Client: My target is a bacterial helix-turn-helix transcriptional regulator: MFFFAITELIPSHYSLSKKEFSRKEHLCWQFWELVIKHSHQHRDVAYYANSLSITPFYLSQLTKQYFNDVPKTLINRQVILKIKALLTHTTLSVNEIAIKLHFDDPSYLCRYFKRETDCSLSGYRQQYQRQ

My starting design is a nanobody: QVQLQESGGGLVQAGGSLRLSCAASGSISDIFSMDWDRQAPGKQRELVATIIGWSKTKYADSVKGRFTISRDNAKNTVYLQMNSLKPEDTAVYYCNAKSPVGGGSWEDYWGQGTQVTVSS

Predicted complex (target, then binder):
Amino acid sequence: MFFFAITELIPSHYSLSKKEFSRKEHLCWQFWELVIKHSHQHRDVAYYANSLSITPFYLSQLTKQYFNDVPKTLINRQVILKIKALLTHTTLSVNEIAIKLHFDDPSYLCRYFKRETDCSLSGYRQQYQRQ
Amino acid sequence: QVQLQESGGGLVQAGGSLRLSCAASGSISDIFSMDWDRQAPGKQRELVATIIGWSKTKYADSVKGRFTISRDNAKNTVYLQMNSLKPEDTAVYYCNAKSPVGGGSWEDYWGQGTQVTVSS
Repeated sequence: MFFFAITELIPSHYSLSKKEFSRKEHLCWQFWELVIKHSHQHRDVAYYANSLSITPFYLSQLTKQYFNDVPKTLINRQVILKIKALLTHTTLSVNEIAIKLHFDDPSYLCRYFKRETDCSLSGYRQQYQRQ
Repeated sequence: QVQLQESGGGLVQAGGSLRLSCAASGSISDIFSMDWDRQAPGKQRELVATIIGWSKTKYADSVKGRFTISRDNAKNTVYLQMNSLKPEDTAVYYCNAKSPVGGGSWEDYWGQGTQVTVSS
């Protein structure tokens, strides 16, 4: 089978690099990249819109088109995934998680997680923590 | 890291349908787009369908209107619904996932492929 030979030819033609995407697609890609890298510290939409030199309104239009969601929802999902990873793969306390993820205090972290998941931090850890 | 597993290929008569699945293991947050490519005997690999982000789709002209790509983010799985199959759709179908690696570059992950054979 010539899979590797075909793959060698394909990367230059099938790679979805920045120059292969439209301007809107590049902005959505850049937003996604920023959210992955910075959502542990920056949860506000304005931070991301400013980083991309666009308005929050325009960012909202882009994320609705490509992700079927508003920027705040996308950011919150990434933050929740980071909280869940800490709950399942570490023994960090609620206070330590709040410090690590730049929440003002443990109470806010608890309310945030409950609002987004309908589950307490301790409940989630008890159900899903790896042995 | 992301590992991809295709399924759903097989033998089908012309005019029939198949649904391919590609399950990704790994963090869903690291995958921006997923594609289906195919390679027929003696031909170069071609892009069949892509889903960018979670909802923006693009199709090769040869399959437009007959194939539908979709994504289930809860299951970290992409599907290719193939309807009105033709003998020229016979190929090995490959799943590809693209993940950002900083600086605007991509990391590509490929599955092993699944054979689709359409008999006349």

How does it sit on the target?

Consultant: It has no reliable placement. All structures and binding effects here are computed rather than measured, and may be mistaken. Numbering runs sequentially along each chain, not by an antibody scheme. Each variant is made from, and compared with, the best design so far, called the template.

Client: Is the interaction likely to be reinforced by Phe32Ile, in the binder's CDR1 loop?

Consultant: No, likely undermined. The swap replaces a flat aromatic ring with a smaller, branched side chain. Neither design has a trustworthy pose, so contacts cannot explain the loss. Phe32 stays.

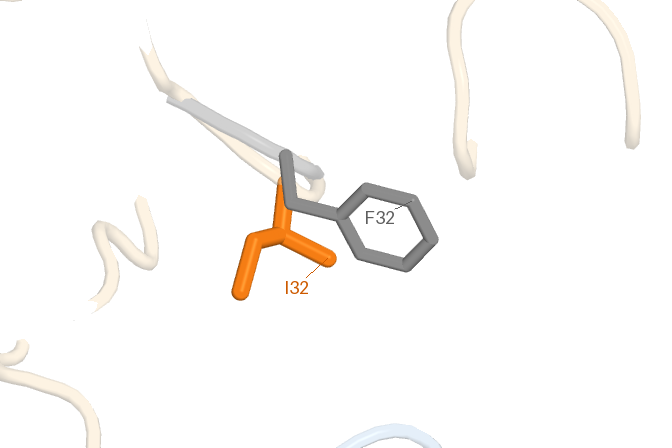
Phe32Ile, with the old binder laid onto the new pose, the old side chain gray and the new orange; target residues, blue in close-ups, are too distant to draw here. The close-ups each come from a single predicted structure, whose polar contacts are dashed; the description keeps to bonds found in a majority of the models.

Client: Is the Ser29Asp variant, also in CDR1, a stronger or weaker binder than the template?

Consultant: Neither; it is predicted to be about on par. A small hydroxyl side chain becomes a negatively charged one, and the placement remains uncertain. The swap is not kept.

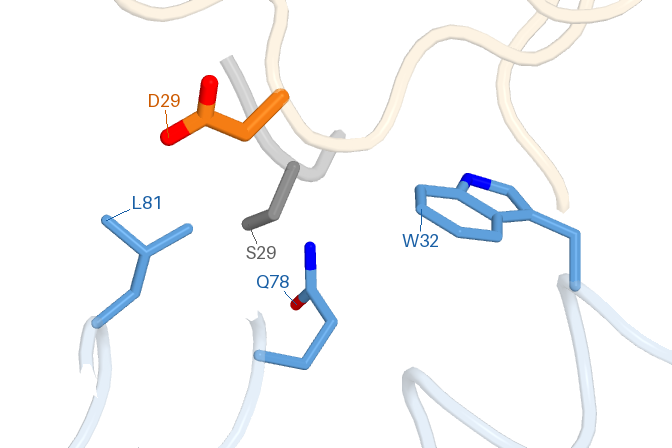
Ser29Asp, with target Trp32, Gln78 and Leu81.

Client: I'm thinking about Lys56Tyr in CDR2. Is it worth it?

Consultant: Not for binding; no change is expected. Trading a flexible positive side chain for an aromatic one leaves the pose unresolved, with no dependable contacts to compare. The template keeps Lys56.

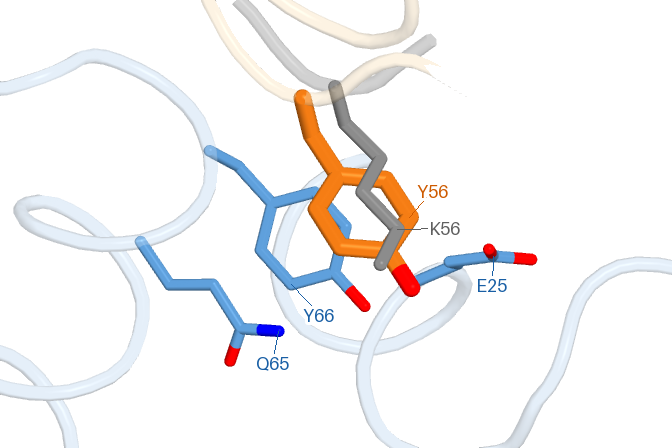
Lys56Tyr, with target Glu25, Gln65 and Tyr66.

Client: Does Gly102Glu, in CDR3, bind more tightly or more loosely than the template?

Consultant: More loosely, by prediction. Glutamate adds bulk and charge and restricts a backbone that glycine leaves flexible. Any of these could matter, but neither design is placed well enough to tell. Gly102 stays.

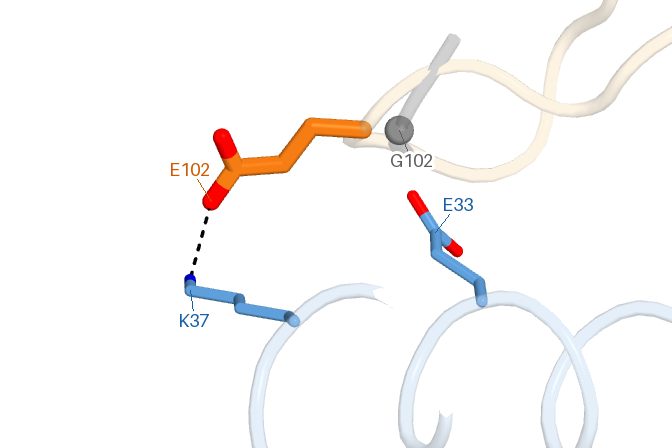
Gly102Glu, with the old binder laid onto the new pose, beside target Glu33 and Lys37.

Client: Might Trp106Pro, in CDR3, be expected to bind more poorly?

Consultant: No; it should bind better. The nanobody now takes a credible pose, with its Pro106 resting against target Phe21 and Trp29. Proline's ring often sits well on aromatic faces, and its restricted backbone may steady the loop. The bulky tryptophan may also have been in the way. This variant becomes the template.

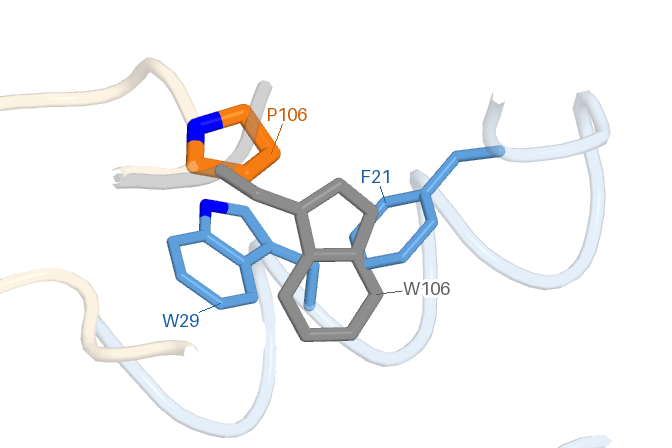
Trp106Pro, with the old binder laid onto the new pose, beside target Phe21 and Trp29.

Client: Is Lys58Glu, in CDR2, likely to reinforce the interaction?

Consultant: No, it is predicted to undermine it severely. Binder Lys58 has no consistent target partner in this template, yet with glutamate the pose becomes unreliable. Direct contacts do not explain this, though the reversed charge might be repelled by acidic target residues. Lys58 is retained.

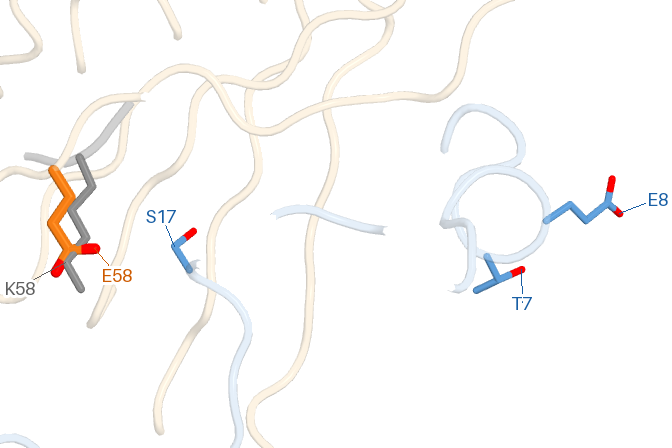
Lys58Glu, with target Thr7, Glu8 and Ser17.

Client: Is Ser105Gly, in CDR3, a stronger or weaker binder than the template?

Consultant: Stronger, as modelled. Both serine and glycine only graze target Trp29, so the local contact offers no explanation. The pose shifts, and glycine's backbone freedom may help the loop settle next to binder Pro106. Gly105 is carried forward.

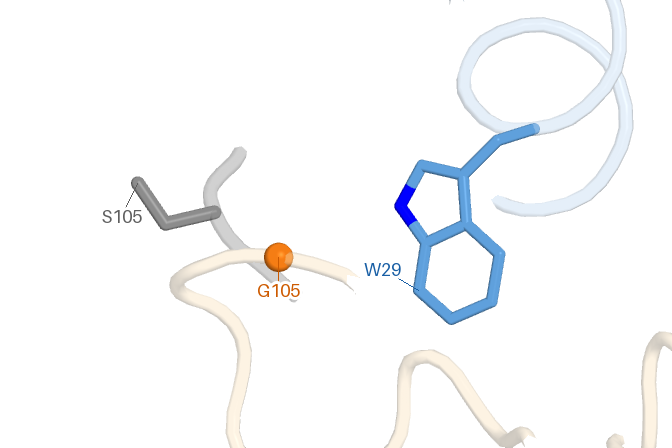
Ser105Gly, with target Trp29.

Client: Would Gly53Ile in CDR2 be worth making?

Consultant: Probably not; binding is predicted to fall. Glycine only brushes target Trp32 and Phe67, while isoleucine presses against both, and the binder moves. Its Lys58 gains a salt bridge to target Glu25, its Val101 meets target Ile36, and its Lys56 switches from target Asn68 to Tyr66. However, binder Trp54 leaves target Trp32, and binder Ser55 loses a hydrogen bond to target Asp69. The added bulk seems to cost its neighbours more than it brings, so Gly53 stays.

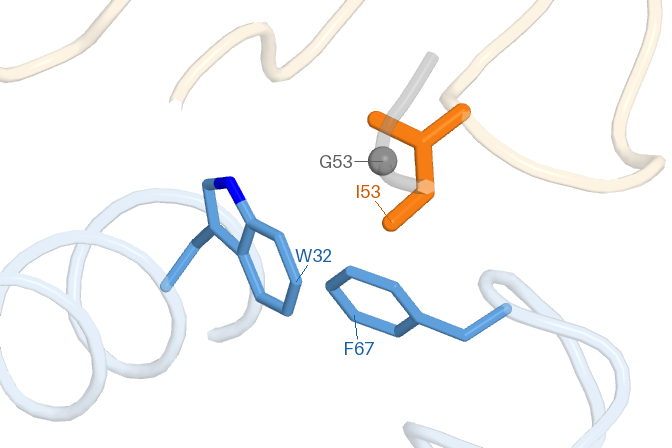
Gly53Ile, with target Trp32 and Phe67.

Client: Does Pro100Met, in CDR3, make binding tighter or looser?

Consultant: Much looser, the prediction says. Binder Pro100 nestles among Trp29, Trp32, Glu33 and Ile36 on a target helix, and with methionine no dependable pose remains. Methionine is hydrophobic too, so proline's compact shape or rigid backbone probably matters. The template is unchanged.

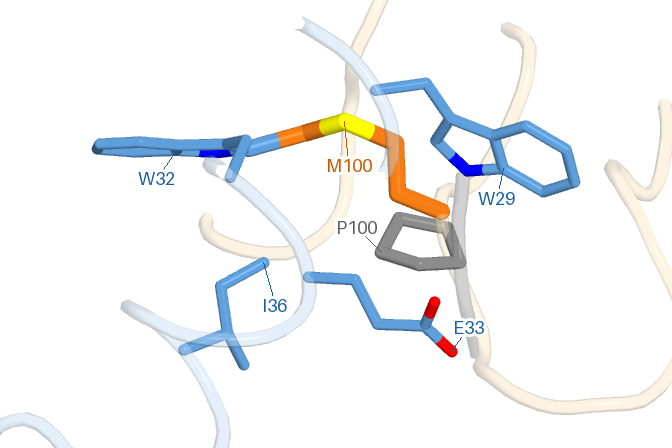
Pro100Met, with target Trp29, Trp32, Glu33 and Ile36.

Client: Might Ile52Tyr, in CDR2, bind more poorly?

Consultant: Yes, far poorer binding is expected. Binder Ile52 lies against target Tyr66 and Phe67, whereas the tyrosine variant cannot be placed with confidence. A long ring with a polar tip may not fit where a compact aliphatic group does. Ile52 stays.

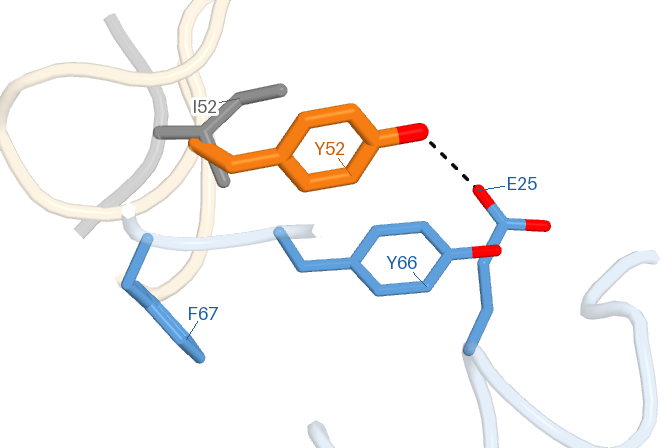
Ile52Tyr, with target Glu25, Tyr66 and Phe67.

Client: With Gly105 in place, is Pro106Trp likely to reinforce the interaction?

Consultant: No, it is expected to undermine it badly. Restoring tryptophan removes the proline that rests on target Phe21 and Trp29, and the pose is uncertain again. A flexible neighbour apparently cannot make up for that. Pro106 remains.

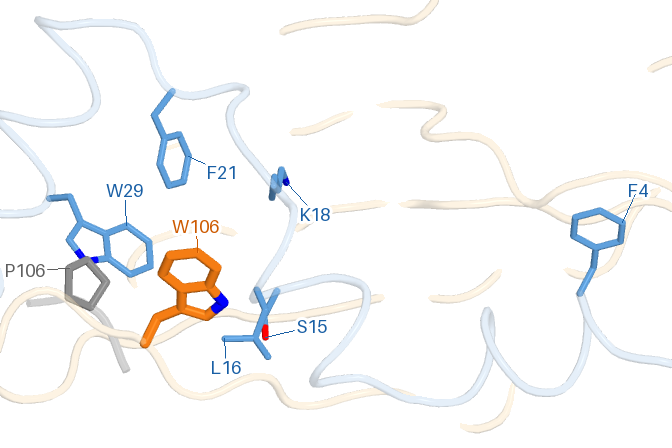
Pro106Trp, with target residues including Phe21 and Trp29.

Client: Is Asp30Thr, in CDR1, stronger or weaker than the template?

Consultant: Stronger, by prediction. Threonine keeps aspartate's contact with target Ile36 and adds a backbone hydrogen bond to target Trp32. Shedding a charge beside these hydrophobic residues may help, but the pose also shifts. Binder Trp54 leaves target Arg77 and Leu81, settles on target Phe67 and bonds backbone to backbone with target Tyr66. Binder Ile52 trades target Phe67 for Glu25. The gain may therefore be spread across both loops. This is the new template.

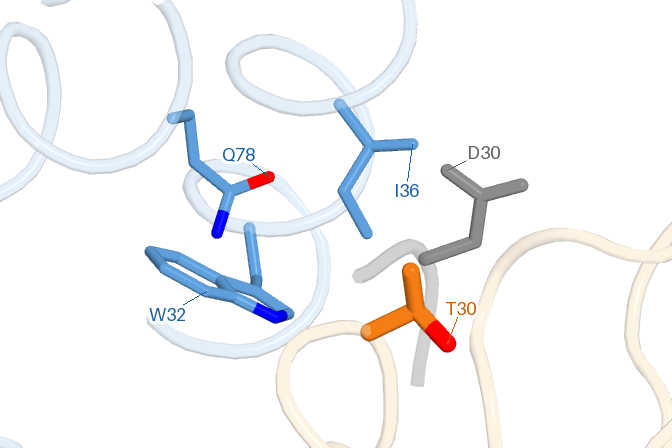
Asp30Thr, with target Trp32, Ile36 and Gln78.

Client: What about Ile28Thr/Ser55Ala, in CDR1 and CDR2? Worth it?

Consultant: Probably, yes. A gain in binding is predicted. Binder position 28 makes no lasting target contact with either side chain. Binder Ala55 keeps the backbone-to-backbone hydrogen bond with target Tyr66 but gives up serine's bonds to the backbone of target Gln65 and Tyr66. These contacts do not account for the gain, and neither swap can be credited alone. Both enter the template.

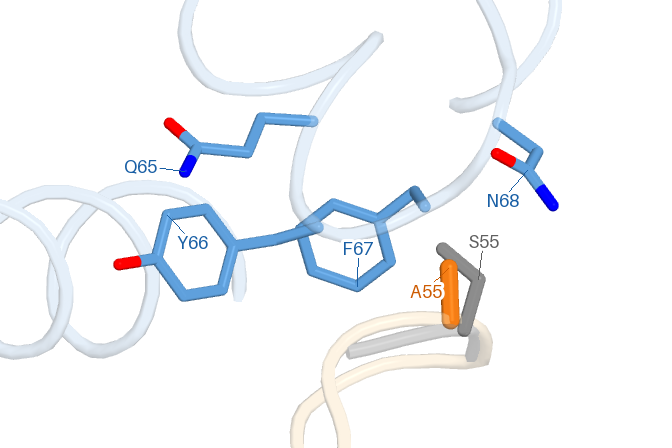
Ser55Ala, with target Gln65, Tyr66, Phe67 and Asn68.

Client: Does Ser29Asp/Phe32His, both in CDR1, bind more tightly or more loosely?

Consultant: Far more loosely, as computed. In the template, binder Ser29 only skims target Trp32, Gln78 and Leu81, while binder Phe32 sits among target Phe21, Cys28, Trp29, Trp32 and Phe67. The variant has no reliable pose. Polar histidine plausibly suits that hydrophobic patch poorly. Ser29Asp alone looks neutral, but only in the poorly placed starting design, so it could share the blame. Neither is kept.

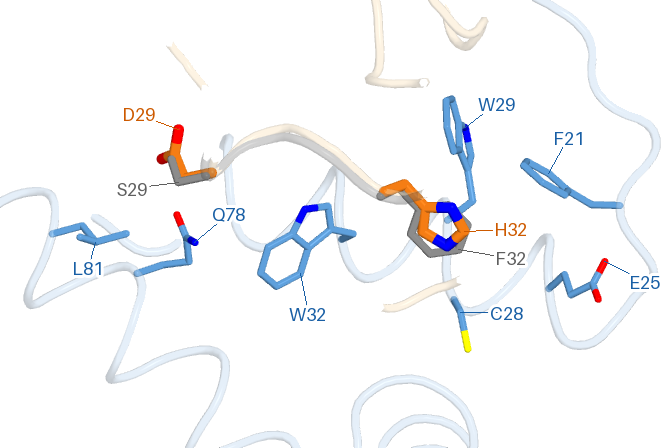
Ser29Asp/Phe32His, laid onto the earlier design's pose, with target residues including Phe21, Trp29, Trp32 and Gln78.

Client: Might Phe32Ile/Lys98Arg, in CDR1 and CDR3, be expected to bind more poorly?

Consultant: Yes, much poorer binding is expected. The swaps remove the binder's ring from that aromatic patch and replace the lysine lying against target Trp29, leaving the placement uncertain. Phe32Ile also hurts the starting design, which suggests that hydrophobicity alone is insufficient there. The effect of arginine's broader head cannot be separated out. The template stands.

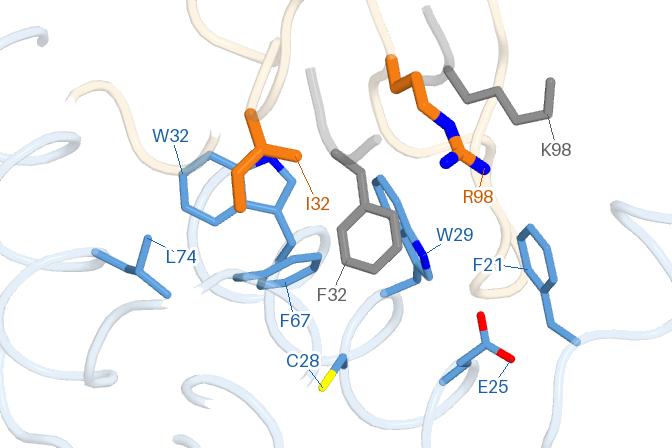
Phe32Ile/Lys98Arg, with target residues including Phe21, Trp29, Trp32 and Phe67.

Client: Is the interaction likely to be reinforced by Ser99Lys in CDR3?

Consultant: No, likely undermined. Either residue makes only glancing contact with target Trp29, and the differences lie elsewhere. Binder Pro100 gains contact with target Ile36, but binder Val101 comes off target Ile36 and Lys37, and binder Ile31 loses its backbone hydrogen bond to target Trp32. The long side chain may disturb how the loops sit together. Ser99 stays.

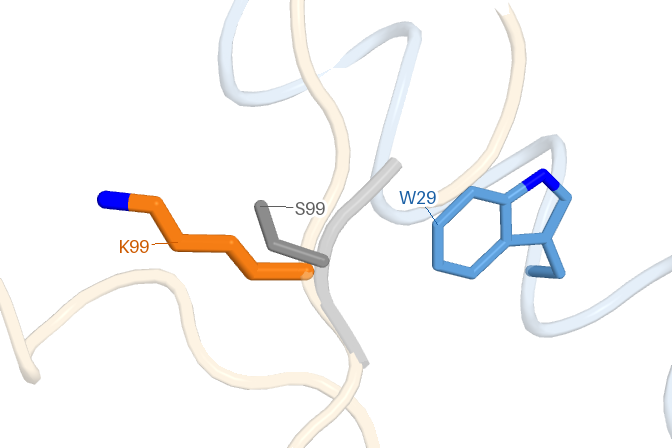
Ser99Lys, with target Trp29.

Client: Is Phe32Leu/Ile52Leu, in CDR1 and CDR2, a stronger or weaker binder?

Consultant: Much weaker, by prediction. In the template, Phe32 fills the target's aromatic patch and Ile52 meets target Glu25 and Tyr66. With both as leucine, no convincing pose emerges. The swaps preserve hydrophobic character, so shape probably matters at one or both sites. Both are set aside.

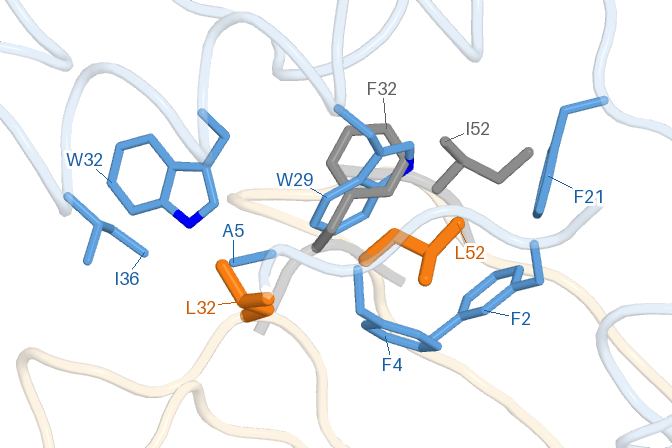
Phe32Leu/Ile52Leu, with target residues including Phe21, Trp29, Trp32 and Ile36.

Client: I'm considering Pro100Val in CDR3. Is it worth it?

Consultant: Probably not; binding is predicted to drop. Valine keeps proline's contacts with target Trp29, Trp32 and Glu33 and adds Ile36, but the binder shifts. Its Ser29 gains a backbone hydrogen bond to target Trp32 while its Thr30 and Ile31 lose theirs, and Thr30 also leaves target Ile36. As with methionine, the loss suggests that proline holds a useful loop shape. Pro100 stays.

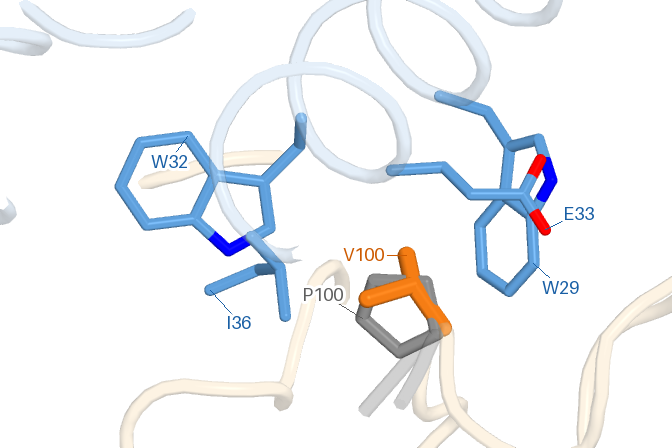
Pro100Val, with target Trp29, Trp32, Glu33 and Ile36.

Client: Which design comes out best overall?

Consultant: The one carrying Ile28Thr/Asp30Thr/Ser55Ala/Ser105Gly/Trp106Pro: QVQLQESGGGLVQAGGSLRLSCAASGSTSTIFSMDWDRQAPGKQRELVATIIGWAKTKYADSVKGRFTISRDNAKNTVYLQMNSLKPEDTAVYYCNAKSPVGGGGPEDYWGQGTQVTVSS

It is predicted to bind far better than the starting design, with moderate confidence in the modelled interface.

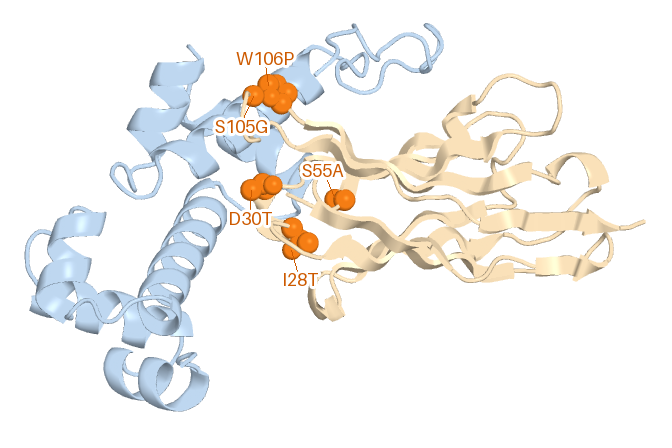
The whole final complex, with the target pale blue, the binder pale orange and the side chains that differ from the start as orange spheres.

Client: What does this target want from a binder?

Consultant: The predictions favor a close fit to the hydrophobic surface around target Trp29 and Trp32. Binder Phe32 supplies an aromatic ring at its centre, and every variant replacing it fares worse. In CDR3, they favor compact, rigid prolines at 100 and 106, which join Lys98 against target Trp29, with glycine at 105. Binder Val101 covers target Ile36 and Lys37. In CDR1, neutral threonine is preferred to aspartate at 30, and both Thr30 and Ile31 make backbone hydrogen bonds to target Trp32.

CDR2 holds the region around target Tyr66, bonding to its backbone through the backbones of Trp54 and Ala55 and flanking it with Ile52 and Lys56. Binder Trp54 also lies on target Trp32 and Phe67. Binder Lys58 forms a salt bridge with target Glu25, which argues for a positive charge at 58.

The predictions disfavor reversing that charge, putting tyrosine at binder position 52, or adding bulk at 53, 99 or 106. Extra contact at one residue is a poor guide when it pulls the neighbours away from their own partners.